# Fitting a nanobody to a mixed polar and hydrophobic site on ecotin

This site on ecotin mixes glutamates and lysines with aromatic and aliphatic side chains, spread over strands and loops. A binder has to cover the nonpolar surface while leaving nearby charges either paired or in contact with water.

Ecotin sequence: MKKLLLLALLGVALTACANSPKMKPVTQNANDTAPFPNAEVGFTRYAIHLPTIANENNAKVEVIIGKEMNVDCNLQNLGGVVKQEELKGWGYSYYVVEKTFGNISTLMACPEGKNKNQFVTINHKLGLFNYNSSLPLVFYVPNDLQVKYRVWQPKSKIMQAIAE

Starting nanobody: QVQLVESGGGLVQAGGSLRLSCAASGFTSDIGKMAWFRRAPGKEREFVAAITWLDGNTYYTDSVKGRFTISRDHAKNTVSLQMNSLRPEDTAVYYCARLDVPIRNNEPEYFDYWGQGTRVTVSA

A model of the two together, with the target as the first chain:
């Protein structure tokens, strides 16, 4: 009786593990950290939640804001302004896409039928963000834009420059 | 410089109407919203109405729904508050305010720019 119950419990645990669920992040709302306001109609609030990693001081986050567009072979950017704001009384930053001016491109002659879908981005002036697993990166953007990100970590060791 | 200048306040009998106006200048962004707040004697500043600047979405506190109408004029850079069926409890100083970020909150601490206020007195 007691040994059969232990085997049954092990069988249930193995069955539960066999169907690895599609896990959603458990702690992944910006309001778990601070009272970030809801976005106004026409805007979407995005939050980048970063997992804890070893030595976060060595990592950076590239934030990529844009939309899918069907464009020609020219190099494409969205015109736009992204500004930093402060959450009053809390000292945390959030970011707002203030304007977009449509796409800005080079003026090369392009072959017919060579348009492609491309994620066209704002060339914002905020640079790389510090990696901080304790602080979400919060963006308010027009509904037609998306916020993506990439983590940067150093690959190589520090090298000595050549004296000339 | 950002400036907000209210006008249109005054004394009116209960059941009457007033139209408040707020002239805005020095703003460079079309995102965000304009709002009216009021402060009755002995009370805290409270939200009355707001309008998003670009899309014209409107919000009202419950006590003024159906009586007050907020509107904006892009050409004049003005926001207006048409106040109908006025009651003595509408007596307050009315403030125009602006928020330059696209957030839904209408609490006064979110608004960065304020006018001097215009007094509305509604007699019984």
């Amino acid at each position: 009786m007691k040994k059969l119950l232990l085997l049954a419990l092990l069988g249930v645990a193995l069955t539960a593990c066999a169907n690895s669920p599609k896990m959603k992040p458990v702690t992944q709302n910006a309001n778990d950290t601070a009272p970030f306001p809801n976005a106004e109609v026409g805007f979407t609030r995005y939050a980048i939640h970063l997992p804890t990693i070893a030595n976060e001081n060595n990592a950076k986050v590239e934030v990529i804001i844009g939309k899918e567009m069907n464009v020609d072979c020219n190099l494409q950017n969205l015109g736009g302004v992204v500004k930093q704001e402060e959450l009053k009384g809390w000292g945390y930053s959030y970011y707002v896409v203030e304007k977009t001016f449509g796409n800005i491109s080079t003026l090369m002659a392009c072959p017919e039928g060579k348009n492609k879908n491309q994620f066209v981005t704002i060339n914002h002036k905020l640079g790389l963000f510090n990696y901080n697993s304790s602080l979400p990166l919060v963006f308010y953007v027009p509904n037609d834009l998306q916020v993506k990100y990439r983590v940067w970590q150093p690959k190589s060791k520090i090298m000595q420059a050549i004296a000339e | 410089q950002v400036q907000l200048v209210e006008s249109g306040g005054g004394l009116v009998q209960a059941g009457g109407s007033l139209r408040l106006s707020c002239a805005a200048s020095g703003f460079t962004s079309d995102i965000g919203k304009m709002a009216w707040f009021r402060r009755a004697p002995g009370k805290e500043r409270e939200f009355v109405a707001a309008i998003t600047w670009l899309d014209g979405n409107t919000y009202y506190t419950d006590s003024v729904k159906g009586r007050f109408t907020i509107s904006r004029d892009h050409a004049k850079n003005t926001v207006s508050l048409q106040m109908n069926s006025l009651r003595p409890e509408d007596t307050a100083v009315y403030y125009c305010a602006r928020l330059d970020v696209p957030i839904r909150n209408n609490e006064p601490e979110y608004f960065d720019y304020w006018g001097q206020g215009t007094r509305v007195t509604v007699s019984a």

None of these nanobodies has been made or assayed, so all structures and binding effects are predictions. Mutations are always in the nanobody, and each design is compared with the reference, meaning the best design so far.

## 1. Y to W at position 110

With this CDR3 mutation, computed binding goes up. The tyrosine only grazes ecotin's P35, P37 and K88, whereas tryptophan rests against P37 and L87 and has a backbone hydrogen bond to K88. The larger ring probably reaches more nonpolar surface. This design becomes the reference.

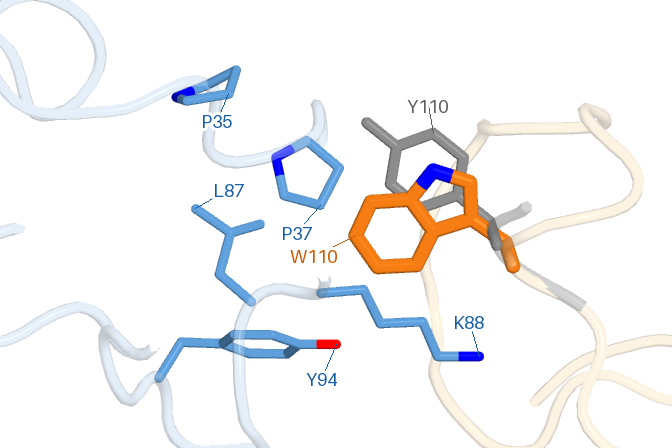
Y (gray) to W (orange) at position 110, with ecotin's P35, P37, L87, K88 and Y94 in blue. The close-ups each come from a single predicted structure, whose polar contacts are dashed; a bond that most other predictions lack is treated as absent in the text.

## 2. D to S at position 30

This CDR1 mutation is predicted to improve binding. Aspartate puts a negative charge beside ecotin's E98. Serine removes the likely repulsion and hydrogen-bonds to E98 through both backbone and side chain. The reference now includes S30.

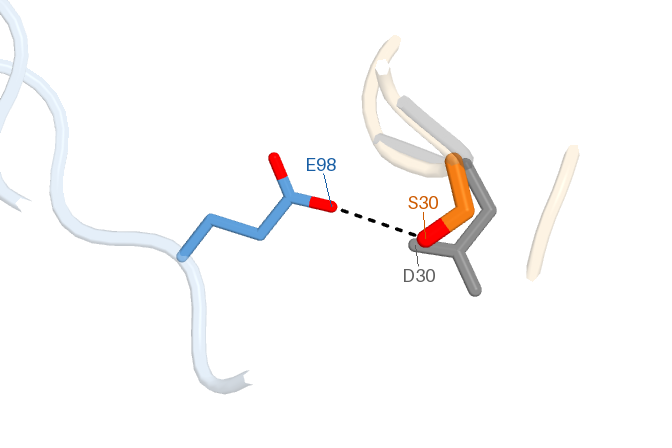
D to S at position 30, with ecotin's E98.

## 3. I to L at position 31, N to R at position 57

The predicted effect of the pair is negative. Leucine touches ecotin's F43 and E98 as isoleucine does, and arginine lies against ecotin's V41, which asparagine only brushes. These contacts do not explain the drop, and neither mutation is kept.

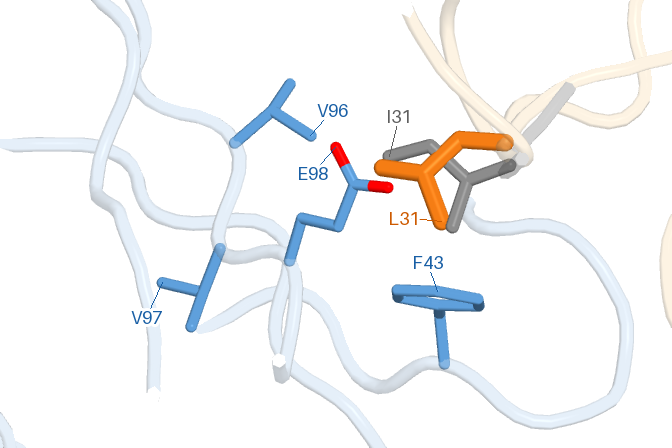
I to L at position 31, with ecotin's F43, V96 and E98.

## 4. I to R at position 103

Predicted affinity is much lower. In the reference, this CDR3 isoleucine sits against ecotin's P37 and Y140. The variant cannot be placed reliably, so its contacts are unknown, but a long, charged side chain plausibly suits those rings poorly.

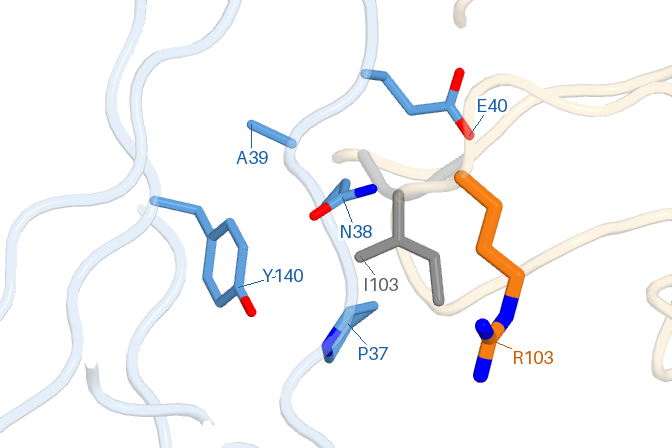
I to R at position 103, with ecotin's P37 through E40 and Y140.

## 5. N to A at position 57, E to D at position 107

Together these mutations raise computed binding. Alanine in CDR2 settles against ecotin's V41, while position 107 has no lasting target contact before or after. Elsewhere, nanobody D55 reaches V41, and nanobody R104 trades packing against ecotin's A39 and E40 for contact with N38 and a salt bridge to E40. Nanobody S30 loses its side-chain bond to E98.

Position 57 is the more direct candidate, but the two effects cannot be separated. Both mutations enter the reference.

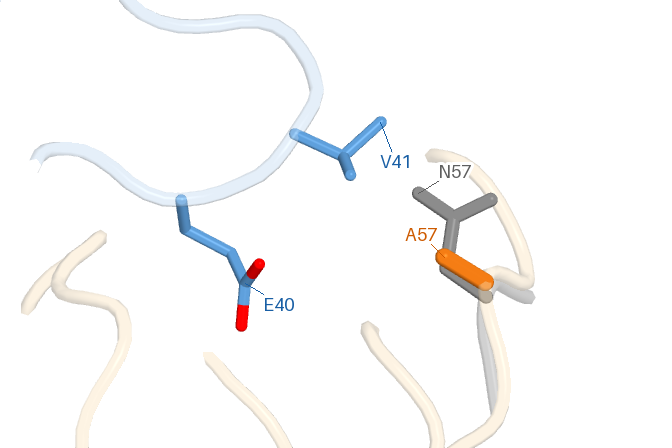
N to A at position 57, with ecotin's E40 and V41.

## 6. T to S at position 52

Computed binding goes down sharply. The CDR2 threonine leans on ecotin's E40, which serine, one methyl group smaller, hardly reaches. Despite new hydrogen bonds elsewhere, the nanobody loses its R104 salt bridge and its D55 contact. The methyl may help organize the interface around E40.

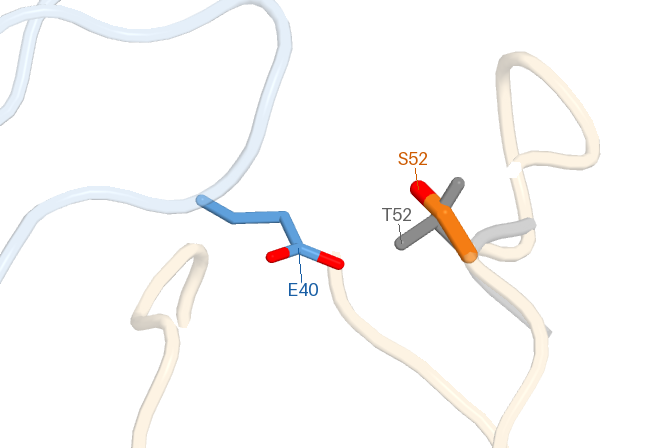
T to S at position 52, with ecotin's E40.

## 7. S to H at position 29, D to W at position 112

This combination is predicted to impair binding. Histidine preserves the hydrogen bond to ecotin's E98 and adds packing. Tryptophan touches ecotin's E85 but gives up the salt bridge to K88, and nanobody W110 also stops packing against that lysine. Poorer engagement of K88 is a plausible cause, though neither mutation is tested alone.

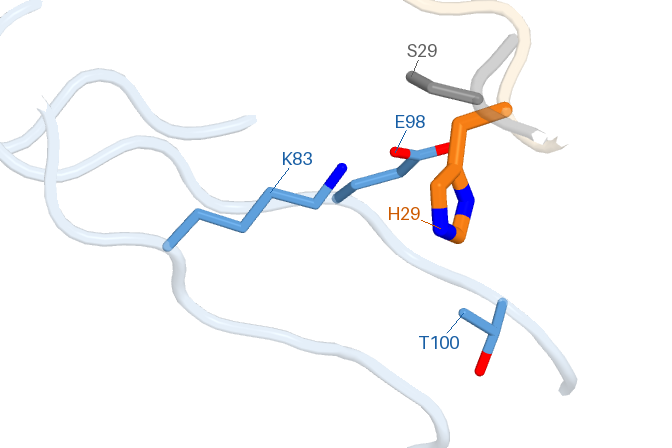
S to H at position 29, with ecotin's K83, E98 and T100.

## 8. I to N at position 31

Here predicted affinity is lower. Both side chains contact ecotin's F43 and E98, so the difference may lie in their chemistry: a polar amide is probably a poorer partner for the phenyl ring than a branched hydrocarbon.

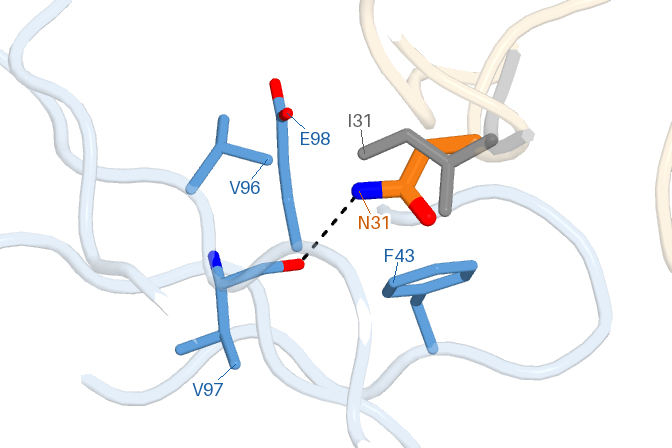
I to N at position 31, with ecotin's F43, V96 and E98.

## 9. P to M at position 102

The predicted effect is strongly negative. This CDR3 proline nestles against ecotin's F43 and V96 and shares a main-chain hydrogen bond with E40. Methionine yields no trustworthy model of the complex. Since it is also hydrophobic, proline's compact shape and restricted backbone are likely what matter.

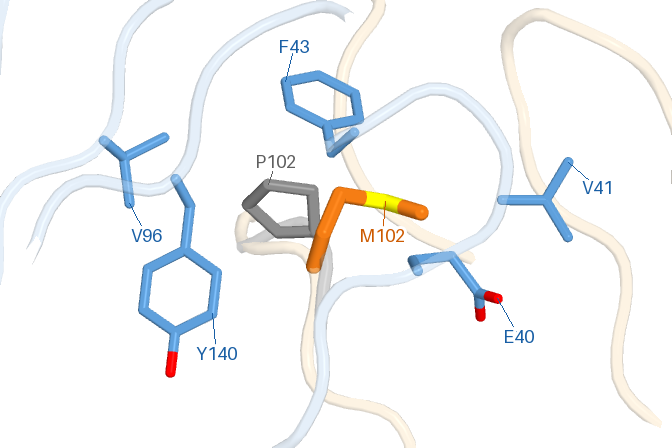
P to M at position 102, overlaid on the reference pose, with ecotin's E40, F43 and V96.

## 10. K to R at position 33, R to A at position 104

Computed binding goes down with these two mutations. Position 33 retains its salt bridge to ecotin's E40. Alanine at 104 keeps the main-chain bond and packing with ecotin's N38 but cannot pair with E40. Nanobody Y59 also loses hold of E40, and A57 of V41. Either mutation could contribute.

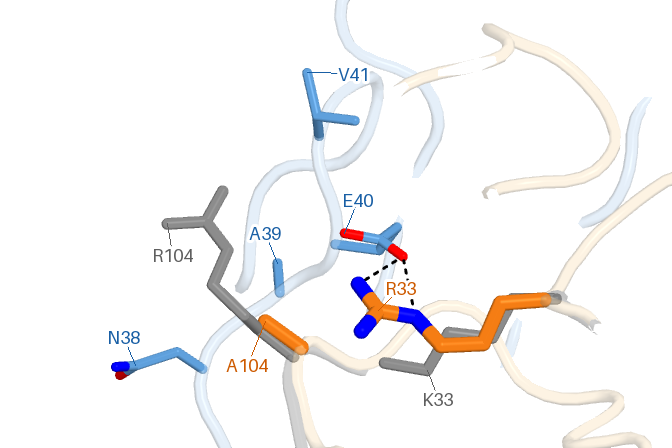
K to R at position 33 and R to A at position 104, with ecotin's N38 through V41.

## 11. T to H at position 52

Histidine here is predicted to impair binding severely. It keeps threonine's contact with ecotin's E40 and even adds a hydrogen bond, yet nanobody D55 and A57 both come away from V41. Given the serine result, the position seems to need threonine's particular size and shape.

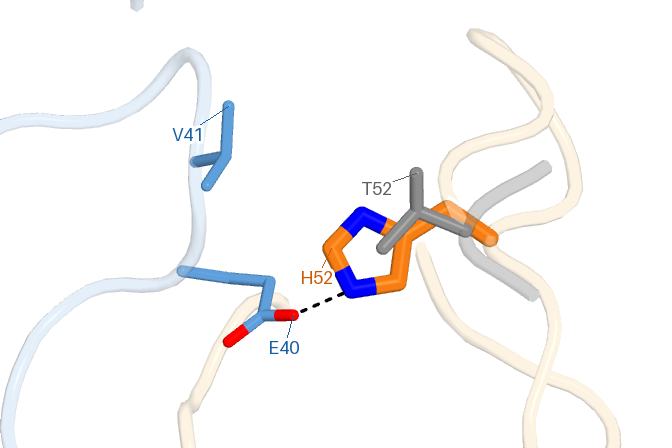
T to H at position 52, with ecotin's E40 and V41.

## 12. I to R at position 31, K to R at position 33

Predicted affinity is far lower for this design. Position 31 leaves ecotin's F43 and E98 for V96 and a salt bridge with E85, which brings it near the like-charged K83. R33 still pairs with ecotin's E40, but the nanobody loses its R104 salt bridge, Y59 packing and S30 backbone bond. The new ion pair apparently cannot offset these costs, though blame cannot be divided between the mutations.

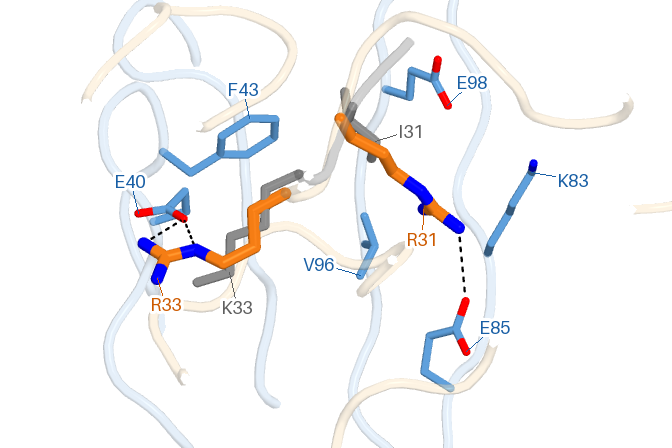
I to R at position 31 and K to R at position 33, with ecotin's E40, F43, K83 and E85.

## 13. I to Y at position 103

Computed binding falls steeply. No dependable bound structure emerges to show what replaces isoleucine's contacts with ecotin's P37 and Y140. Tyrosine and arginine are both larger and more polar than isoleucine, which suggests a snug, nonpolar space.

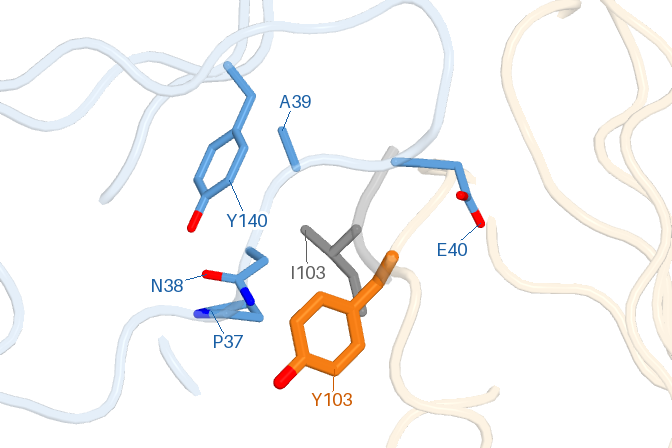
I to Y at position 103, overlaid on the reference pose, with ecotin's P37 through E40 and Y140.

## 14. S to Q at position 30, P to V at position 102

The pair has a large negative predicted effect. In the reference, S30 bonds to ecotin's E98 and P102 engages E40, F43 and V96, but the variant's placement is uncertain. Losing proline would fit design 9, although glutamine may also play a part.

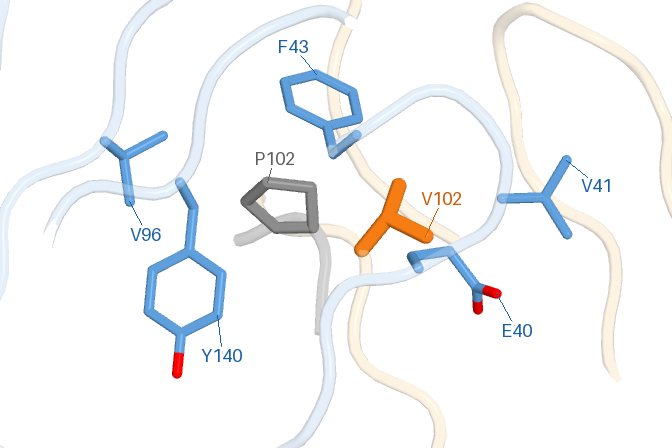
P to V at position 102, overlaid on the reference pose, with ecotin's E40, F43 and V96.

## 15. D to M at position 55, D to E at position 112

Computed binding is essentially unchanged. Methionine contacts ecotin's V41 as aspartate does. Glutamate drops the salt bridge to ecotin's K88, and nanobody W110 loses its packing there too. The effects may be small or may cancel, and the reference stays.

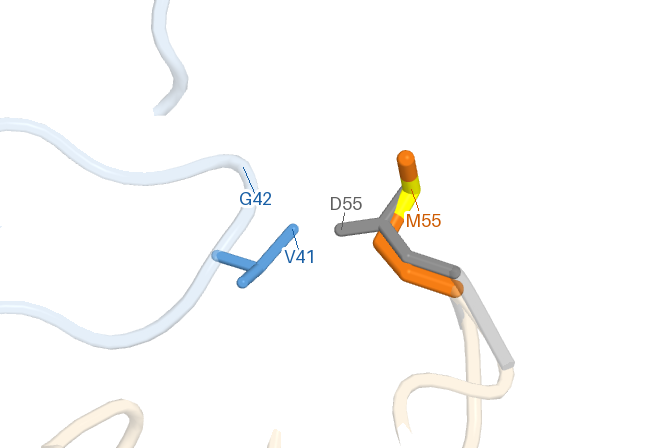
D to M at position 55, with ecotin's V41 and G42.

## What ecotin wants from a binder

Design 5 is the best overall, with far higher predicted affinity than the start and a confidently modelled interface. It carries S30, A57, D107 and W110.

Final nanobody: QVQLVESGGGLVQAGGSLRLSCAASGFTSSIGKMAWFRRAPGKEREFVAAITWLDGATYYTDSVKGRFTISRDHAKNTVSLQMNSLRPEDTAVYYCARLDVPIRNNDPEWFDYWGQGTRVTVSA

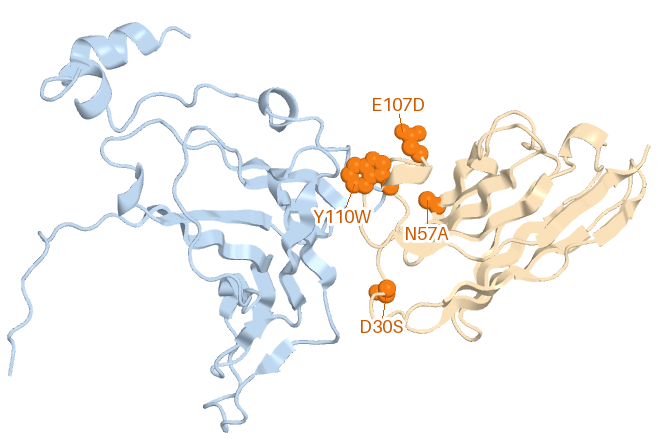
The final complex, with ecotin pale blue, the nanobody pale orange and side chains that differ from the start as orange spheres.

The predictions favor closely fitted nonpolar side chains: I31 and P102 against ecotin's F43, I103 against its P37 and Y140, and the broad ring of W110 over its P37, L87 and K88. Around ecotin's E40 they favor threonine at 52, accompanied in the best design by salt bridges from K33 and R104 and a hydrogen bond from Y59. Beside ecotin's E98, small neutral hydrogen-bonding residues at 29 and 30 fit well. Positions 55 and 112 appear to allow some variation.

The predictions argue against an acid at 30, polar residues at 31, bulky polar residues at 103, and replacing T52 or P102. An added hydrogen bond or salt bridge is no guarantee of better computed binding when neighboring contacts are lost.